# Shaping a minibinder against an NTF2-related export protein

The starting design is a helical minibinder of 86 residues, modelled against an NTF2-related export protein from Protostomia, possibly just one domain of it.

Target sequence: MNPNFQNIGTAFTTAYYQAFDSCANGDERGVKISQFYHPDALLIFEDDQKQGKEAICEKIRSLPFQQVQHVITKTDCQPTLDGGVLIMVLGQLQADQDKPLGFSHVFQLRPEAGGTFFIMHEIFRLAVFNFAA

Starting binder: NRIKKMLKRFFGLSDDTAEDIAEIAIAIAEAVLEDAREQGKSEDEIEEVIRQVAGWLLNMMNAANGGDLDDDDYDELYEFLLSIVQ

Modelled complex:
Amino acid sequence: MNPNFQNIGTAFTTAYYQAFDSCANGDERGVKISQFYHPDALLIFEDDQKQGKEAICEKIRSLPFQQVQHVITKTDCQPTLDGGVLIMVLGQLQADQDKPLGFSHVFQLRPEAGGTFFIMHEIFRLAVFNFAA
Amino acid sequence: NRIKKMLKRFFGLSDDTAEDIAEIAIAIAEAVLEDAREQGKSEDEIEEVIRQVAGWLLNMMNAANGGDLDDDDYDELYEFLLSIVQ
């Protein structure tokens, strides 16, 4: 297991949200974010499931906002047996001028040859859904 | 300067934002350093963390650029990141 798993997780989440939040629109975001994903990555986004980097990037491109900002309140990391990193992020995001919403975001980074890491598994959920009675 | 151009290409940013990319790299290095110090890592362990981060960043940029980056580029990125934390 990677003894620097926490540091790798911190570097990854910093880079990921900087790239995600620096875009003017969804088209730019879909292109820019693609470099973080393994070709065979899996995404759960709320109740939507995507398989493969292309489908994931199309989902991100089509999200119903132009600009977004993530503010992280907690990041937890664990090493995985294959030398990767499991990451859980809690925070708030603001899409365009909407009310800020809480979210949770999970990444599983898989190590690749040459010492790099790519998203293999990703889960994203808004902290509050329409669960009202 | 050359690292700024690579970071700009990786993130797809305008020229006005390219100067801010160095600040993003500084923010990453500072966050990683602060995290390592919270863990109680020695200076030698911190340098190893910076090497691993530099290796990771170079490999991601290399994948995006089709393998154009080499060991000299790694050394430049490593020295840049290390200079931030010293």

Binder helices 2 and 3 lie along the target helix that carries N7, A11, A15 and Q18. Binder W56 reaches across to target F12, T116 and F117, while binder helix 1 touches target A19, K32 and F36.

Nothing here is measured in the lab: both the structures and the verdict on each mutant come from computer prediction. Each mutant is built on the running best and compared with it.

## The flanks of the interface

Here is what K41Y does to this binder: it lowers predicted affinity. K41 sits in a binder loop and hydrogen-bonds to target N4. With tyrosine, no reliable complex emerges, perhaps because a stiff ring cannot reach its partner as flexible lysine does.

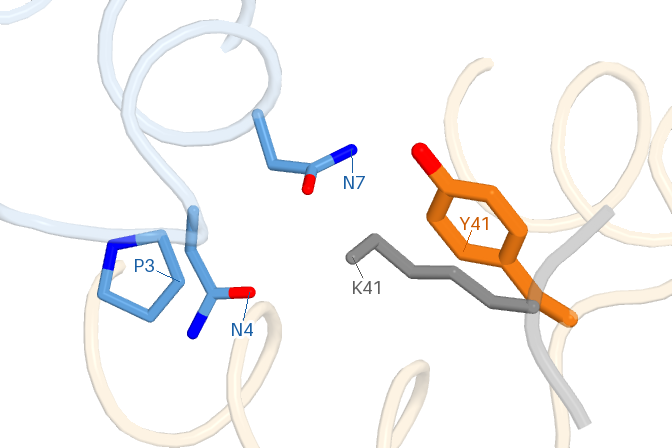
K41Y overlaid on the earlier pose near target P3, N4 and N7, with the old side chain gray, the new one orange and target residues blue. Only one of the repeated predictions is pictured each time, with dashes for its possible hydrogen bonds; some don't hold up in repeat predictions, and the text doesn't count them.

F10Y leaves predicted affinity diminished versus the running best. In binder helix 1, F10 rests against target F36, but the mutant's placement is uncertain. The added hydroxyl may be awkward in this nonpolar contact. The starting design remains the running best.

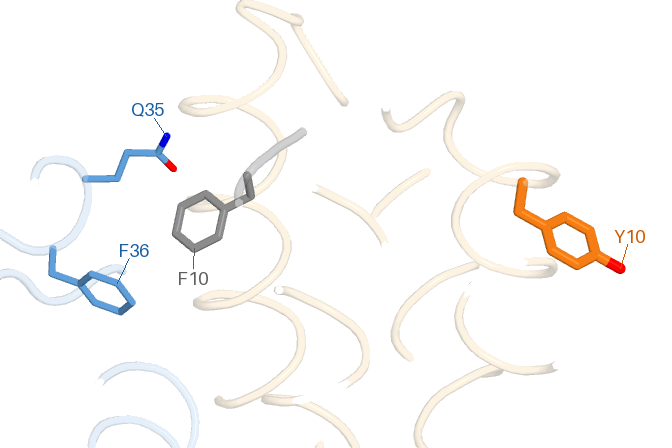
F10Y overlaid on the earlier pose beside target Q35 and F36.

## The central helical face

Together, I24V and W56I are predicted to strengthen binding to the target. In binder helix 2, I24 touches target Q18, whereas V24 meets T14 and A15 as well. In helix 3, W56 spans target A11, F12, A15, T116 and F117, while I56 settles on I8, A11 and F12.

The pose shifts. Binder D20 gains a hydrogen bond to target Q18, and the backbone of binder G55 gains one to target T116, though binder D35 loses its bond to target T10. Smaller side chains may let the helices seat better, but neither replacement can be credited alone. Both carry forward.

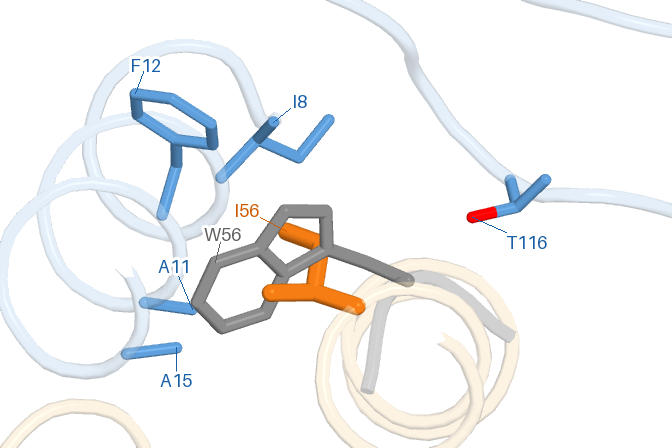
W56I, with the old binder laid onto the new pose, among target I8, A11, F12, A15 and T116.

For V49Q, the binding outlook is strongly negative. V49, in binder helix 3, nestles against target N4 and N7, and the glutamine mutant finds no dependable pose. Although these neighbours are polar, the spot seems to suit a compact nonpolar group.

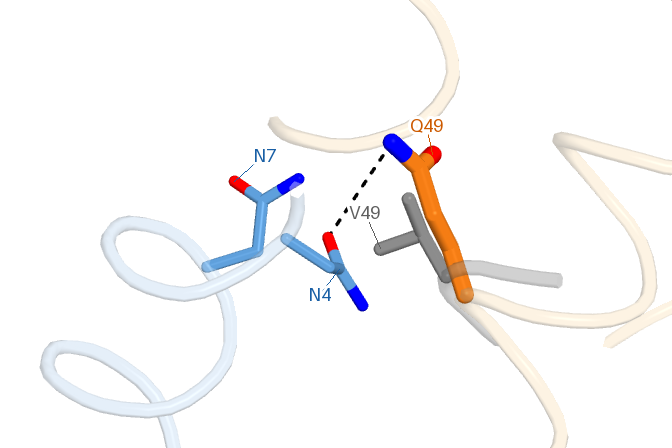
V49Q beside target N4 and N7.

For the A63L mutant, predicted affinity falls sharply relative to the running best. A63, further along binder helix 3, lies against target K32 and Q35. Leucine leaves the complex unresolved, plausibly because there is little room for more than a methyl group.

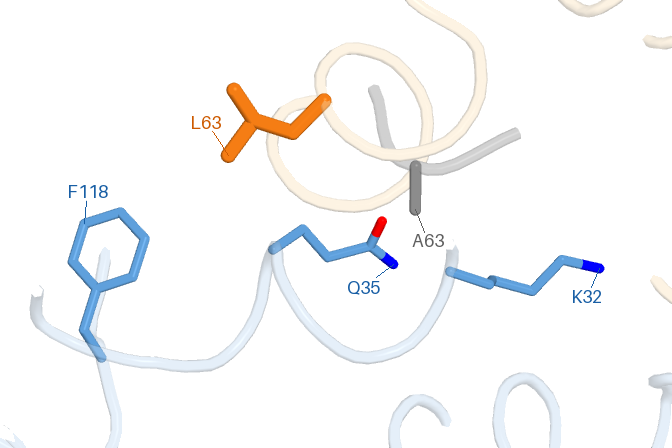
A63L near target K32, Q35 and F118.

With V24Y, the computed result is a large loss relative to the running best. Binder V24 fits against target T14, A15 and Q18, and tyrosine yields no trustworthy arrangement. Its ring probably holds the two helices apart.

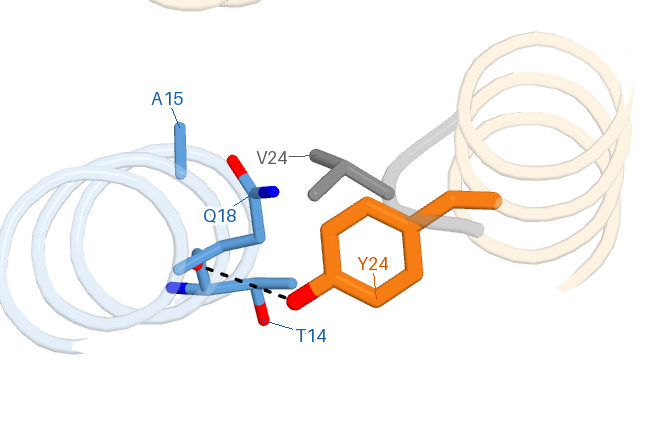
V24Y facing target T14, A15 and Q18.

V53I lowers this binder's predicted affinity. Both side chains contact target A11 from binder helix 3, so the differences lie nearby. Binder Q52 trades its hydrogen bond to target N4 for contact with F117. Binder I56 leaves target I8, and binder N59 loses a bond to the backbone of target F117. One extra carbon appears enough to unsettle the neighbours.

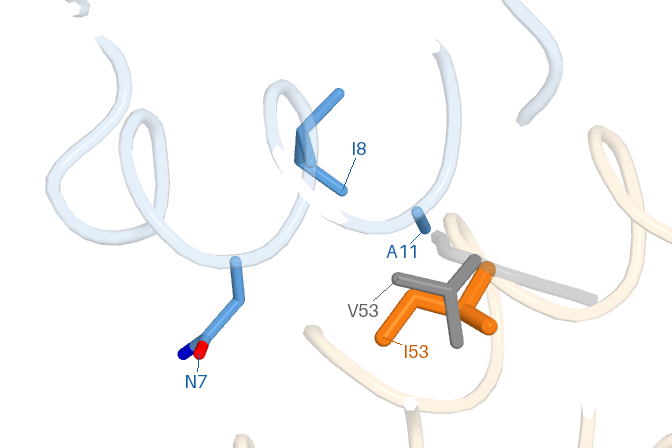
V53I near target N7, I8 and A11.

After M60L, predicted affinity is greatly diminished. M60, in binder helix 3, lies on target A15 and Q18, and the leucine mutant has no convincing pose. Leucine is branched and less pliable than methionine, which may matter in these particular surroundings, but the contacts do not settle the cause.

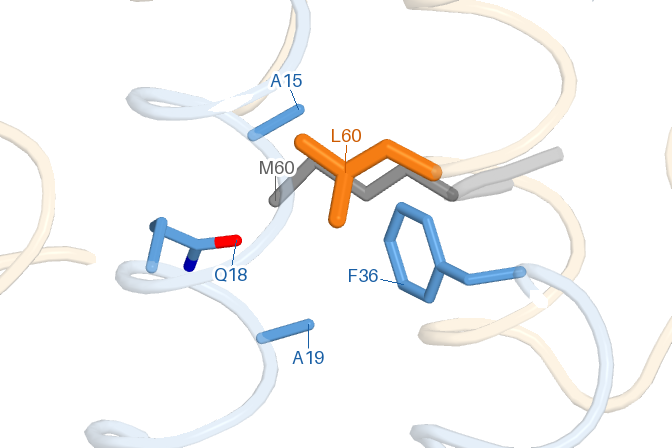
M60L among target A15, Q18, A19 and F36.

V49M is predicted to weaken binding severely. Valine's fit against target N4 and N7 gives way to an uncertain complex. Methionine is nonpolar, so taken with glutamine it suggests that side-chain length matters here. The running best still carries only I24V and W56I.

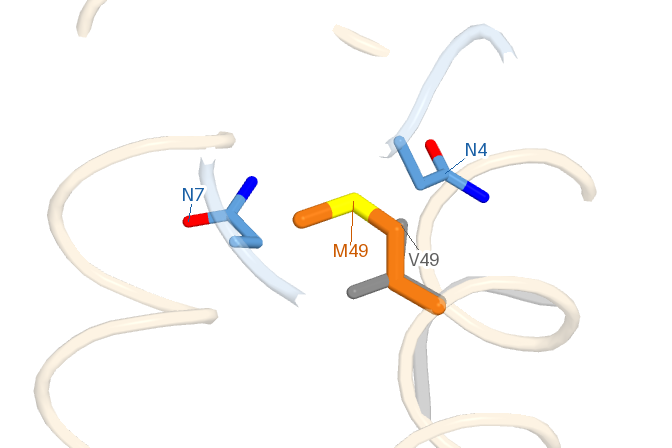
V49M beside target N4 and N7.

## The target's G114 loop and the helical contacts

For G55H, the binding outlook is likely positive. G55, in binder helix 3, offers only a backbone hydrogen bond to target T116. Histidine instead bonds to the backbone of target G114 and lies against G115 and T116. Glycines leave the target backbone accessible, which plausibly suits a flat, polar ring.

Binder Q52 loses its bond to target N4, and both it and binder I56 lose touch with target I8. Even so, G55H joins the running best.

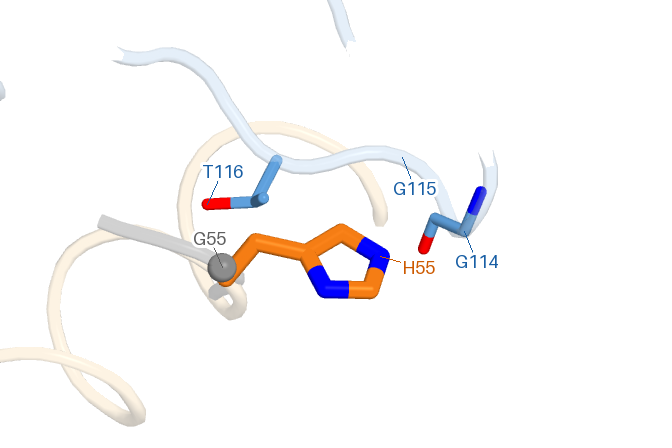
G55H against target G114, G115 and T116.

For the A63K mutant, expected affinity drops steeply. Binder A63 now contacts target Q35, and lysine gives no credible pose. Bulk is again a possible cause, perhaps compounded by the positive charge of nearby target K32.

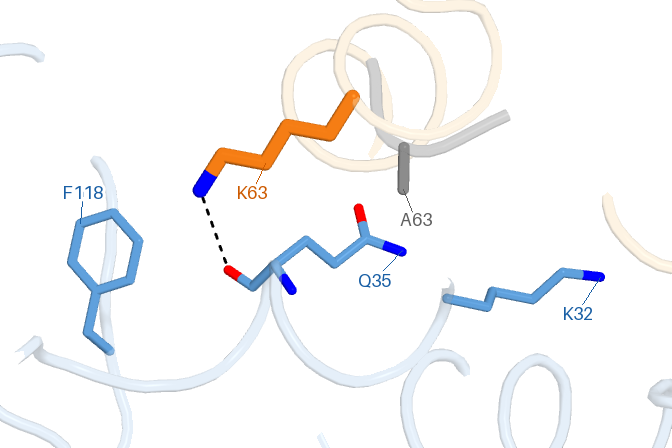
A63K near target K32, Q35 and F118.

The modelled result for I28T is a heavy loss in binding. I28, in binder helix 2, covers target A11, which the smaller, polar threonine only grazes. Binder V24 also loses target A15 and Q18. New contacts, including binder I56 with target I8 and F117, evidently do not compensate. Target A11 seems to need a substantial nonpolar partner.

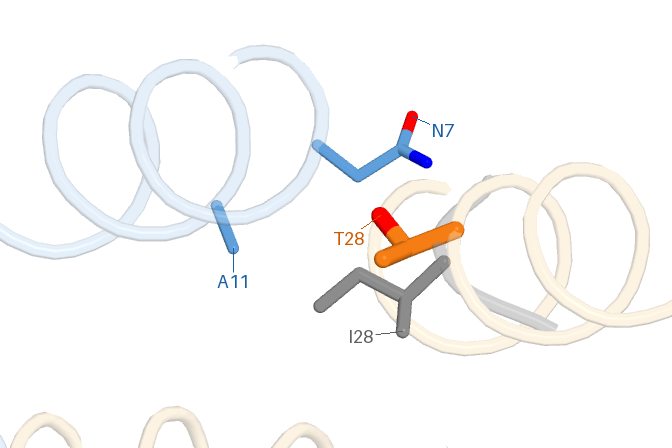
I28T, with the old binder laid onto the new pose, near target N7 and A11.

Here is what V49I with A63Y does: it lowers predicted affinity. Binder I49 keeps valine's contacts with target N4 and N7. Binder Y63 still touches target Q35 and adds hydrogen bonds to target S34 and the V31 backbone, so a large residue can be accommodated here.

Elsewhere, binder D35 switches its bond from target N7 to T10, binder D20 loses target Q18, and binder I56 loses target A11. New peripheral bonds may not repay a disturbed centre, though the two replacements cannot be separated.

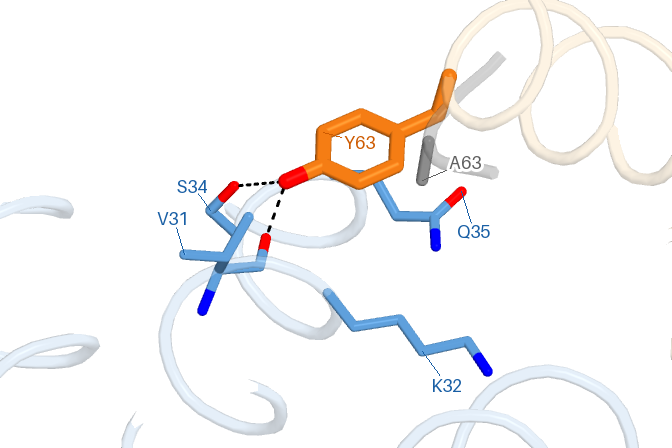
A63Y beside target V31, K32, S34 and Q35.

Pairing V24I with V49F leaves predicted affinity far below the running best. Binder V24 contacts target A15 and Q18, and binder V49 contacts target N4 and N7, but the mutant cannot be placed reliably. Isoleucine does fit at position 24 in the starting design, which makes phenylalanine the likelier culprit without proving it.

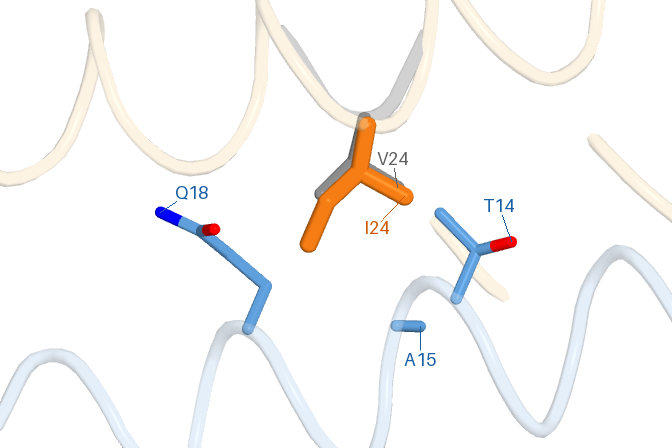
V24I overlaid on the earlier pose near target T14, A15 and Q18.

D20Q and K41Y together are expected to weaken binding greatly. D20, in binder helix 2, hydrogen-bonds to target Q18, while binder K41 now just brushes target N4 and N7. No secure pose remains. Losing the short, charged hydrogen-bond acceptor may hurt, but K41Y is also unfavorable on the starting design, so the blame stays open.

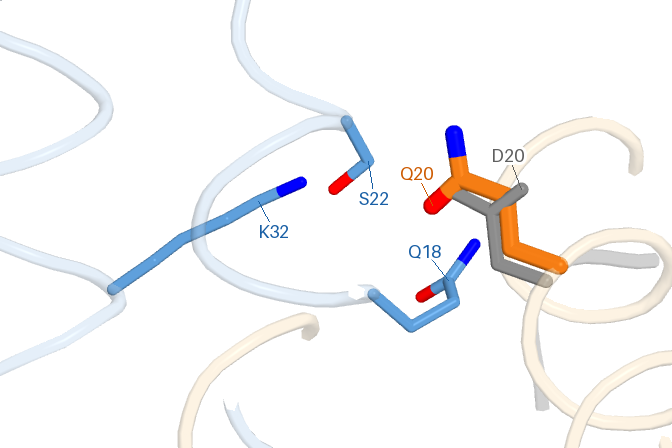
D20Q near target Q18, S22 and K32.

## Around target F36 and the interface margins

For N59I, the binding outlook is likely positive. N59, in binder helix 3, makes only glancing contact with target Q35, T116 and F118. Isoleucine sits against target Q35 and F36, probably giving that aromatic ring a better nonpolar partner. Binder I56 also picks up target F117, while binder N62 and A63 gain target Q35 and K32, respectively. N59I carries forward.

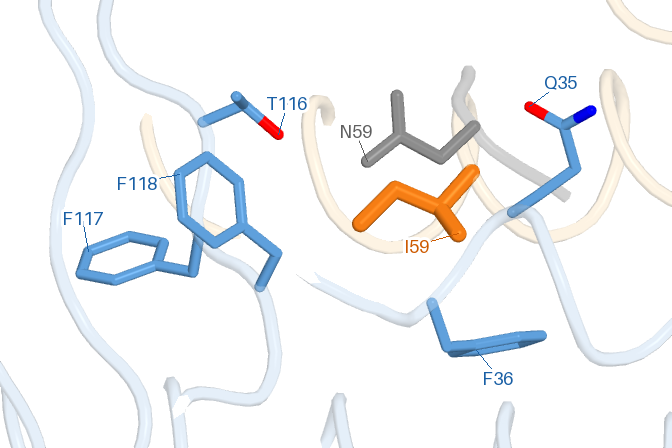
N59I among target Q35, F36, T116, F117 and F118.

For the mutant combining M60L and E76K, predicted affinity rises. Binder M60 contacts target A15 and Q18, whereas L60 covers A15 and A19, a wholly nonpolar pair. Position 76, in binder helix 4, has no lasting target contact as either glutamate or lysine.

The earlier M60L mutant lacks H55, I59 and K76. The new neighbours may help leucine fit, or the charge reversal may act indirectly, and this comparison cannot tell which. Both replacements enter the running best.

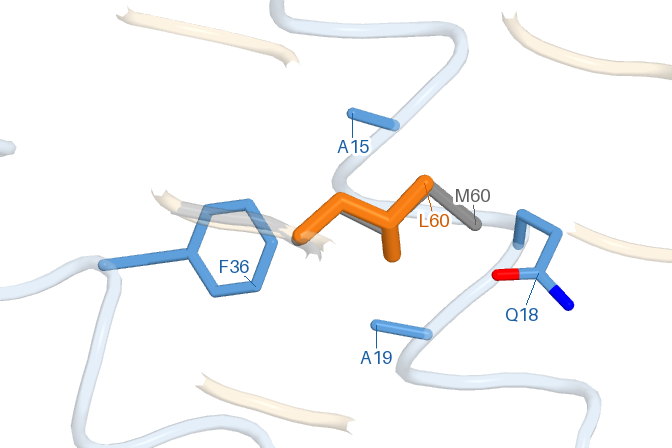
M60L among target A15, Q18, A19 and F36.

With A31N, the computed result is rough parity in binding. A31, in binder helix 2, skims target N7 and T10, while asparagine rests on T10. Binder K41 gains a hydrogen bond to target N7 as binder D35 loses its packing there. The changes may cancel, and A31 stays.

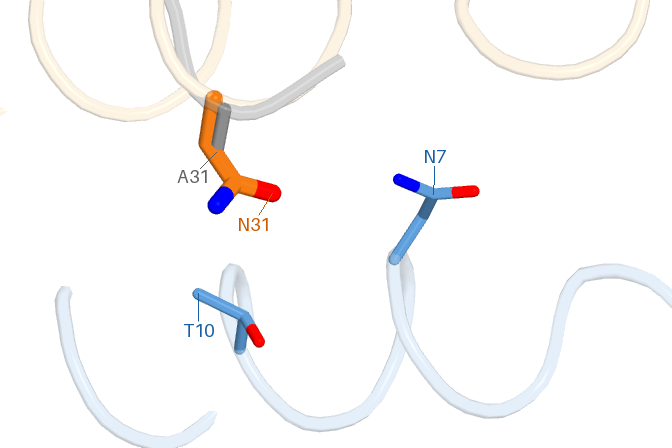
A31N beside target N7 and T10.

L57V with M61V keeps predicted affinity about unchanged. Neither position in binder helix 3 steadily touches the target before or after, which probably explains the tolerance. Binder I56 merely exchanges target F117 for I8. The pair is not kept.

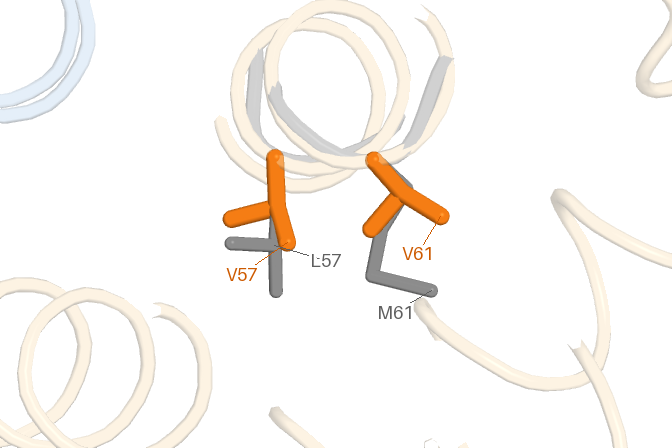
L57V and M61V, with no target residue close enough to be drawn.

## What this target wants from a binder

The best design overall carries I24V, G55H, W56I, N59I, M60L and E76K. It is predicted to bind far better than the start, with a confidently modelled interface.

Final binder: NRIKKMLKRFFGLSDDTAEDIAEVAIAIAEAVLEDAREQGKSEDEIEEVIRQVAHILLILMNAANGGDLDDDDYDKLYEFLLSIVQ

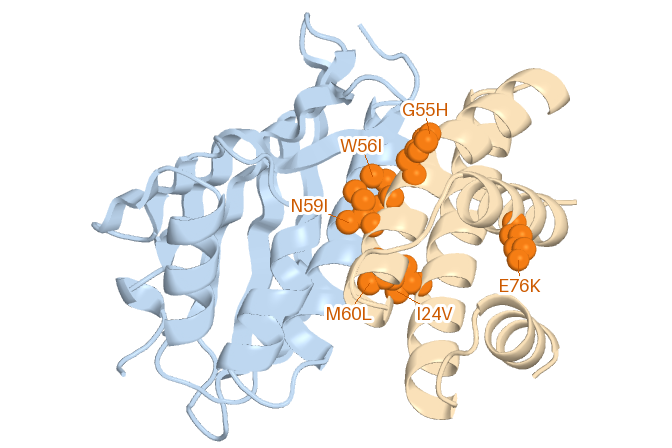
The whole final complex, with the target pale blue, the binder pale orange and side chains that differ from the start as orange spheres.

The predictions favor modestly sized, branched nonpolar side chains along binder helices 2 and 3. Binder V24 covers target T14, A15 and Q18, while binder I28, V53 and I56 surround target A11, with I56 also reaching F12 and F117. Binder V49 fits target N4 and N7, I59 meets target Q35 and F36, and L60 covers target A15 and A19, although leucine is favored only in the later background.

Around this core, the preferred design places polar groups where they have partners: binder H55 with the target G114 backbone, D20 with target Q18, D35 with target N7 and Q52 with target N2.

The predictions argue against extra bulk at binder positions 24, 49, 53 and 63, a small polar residue at 28, and tyrosine at 10 or 41. Positions 31, 57 and 61 appear more forgiving. Overall, they favor a close fit along the target helix over added contacts that disturb it.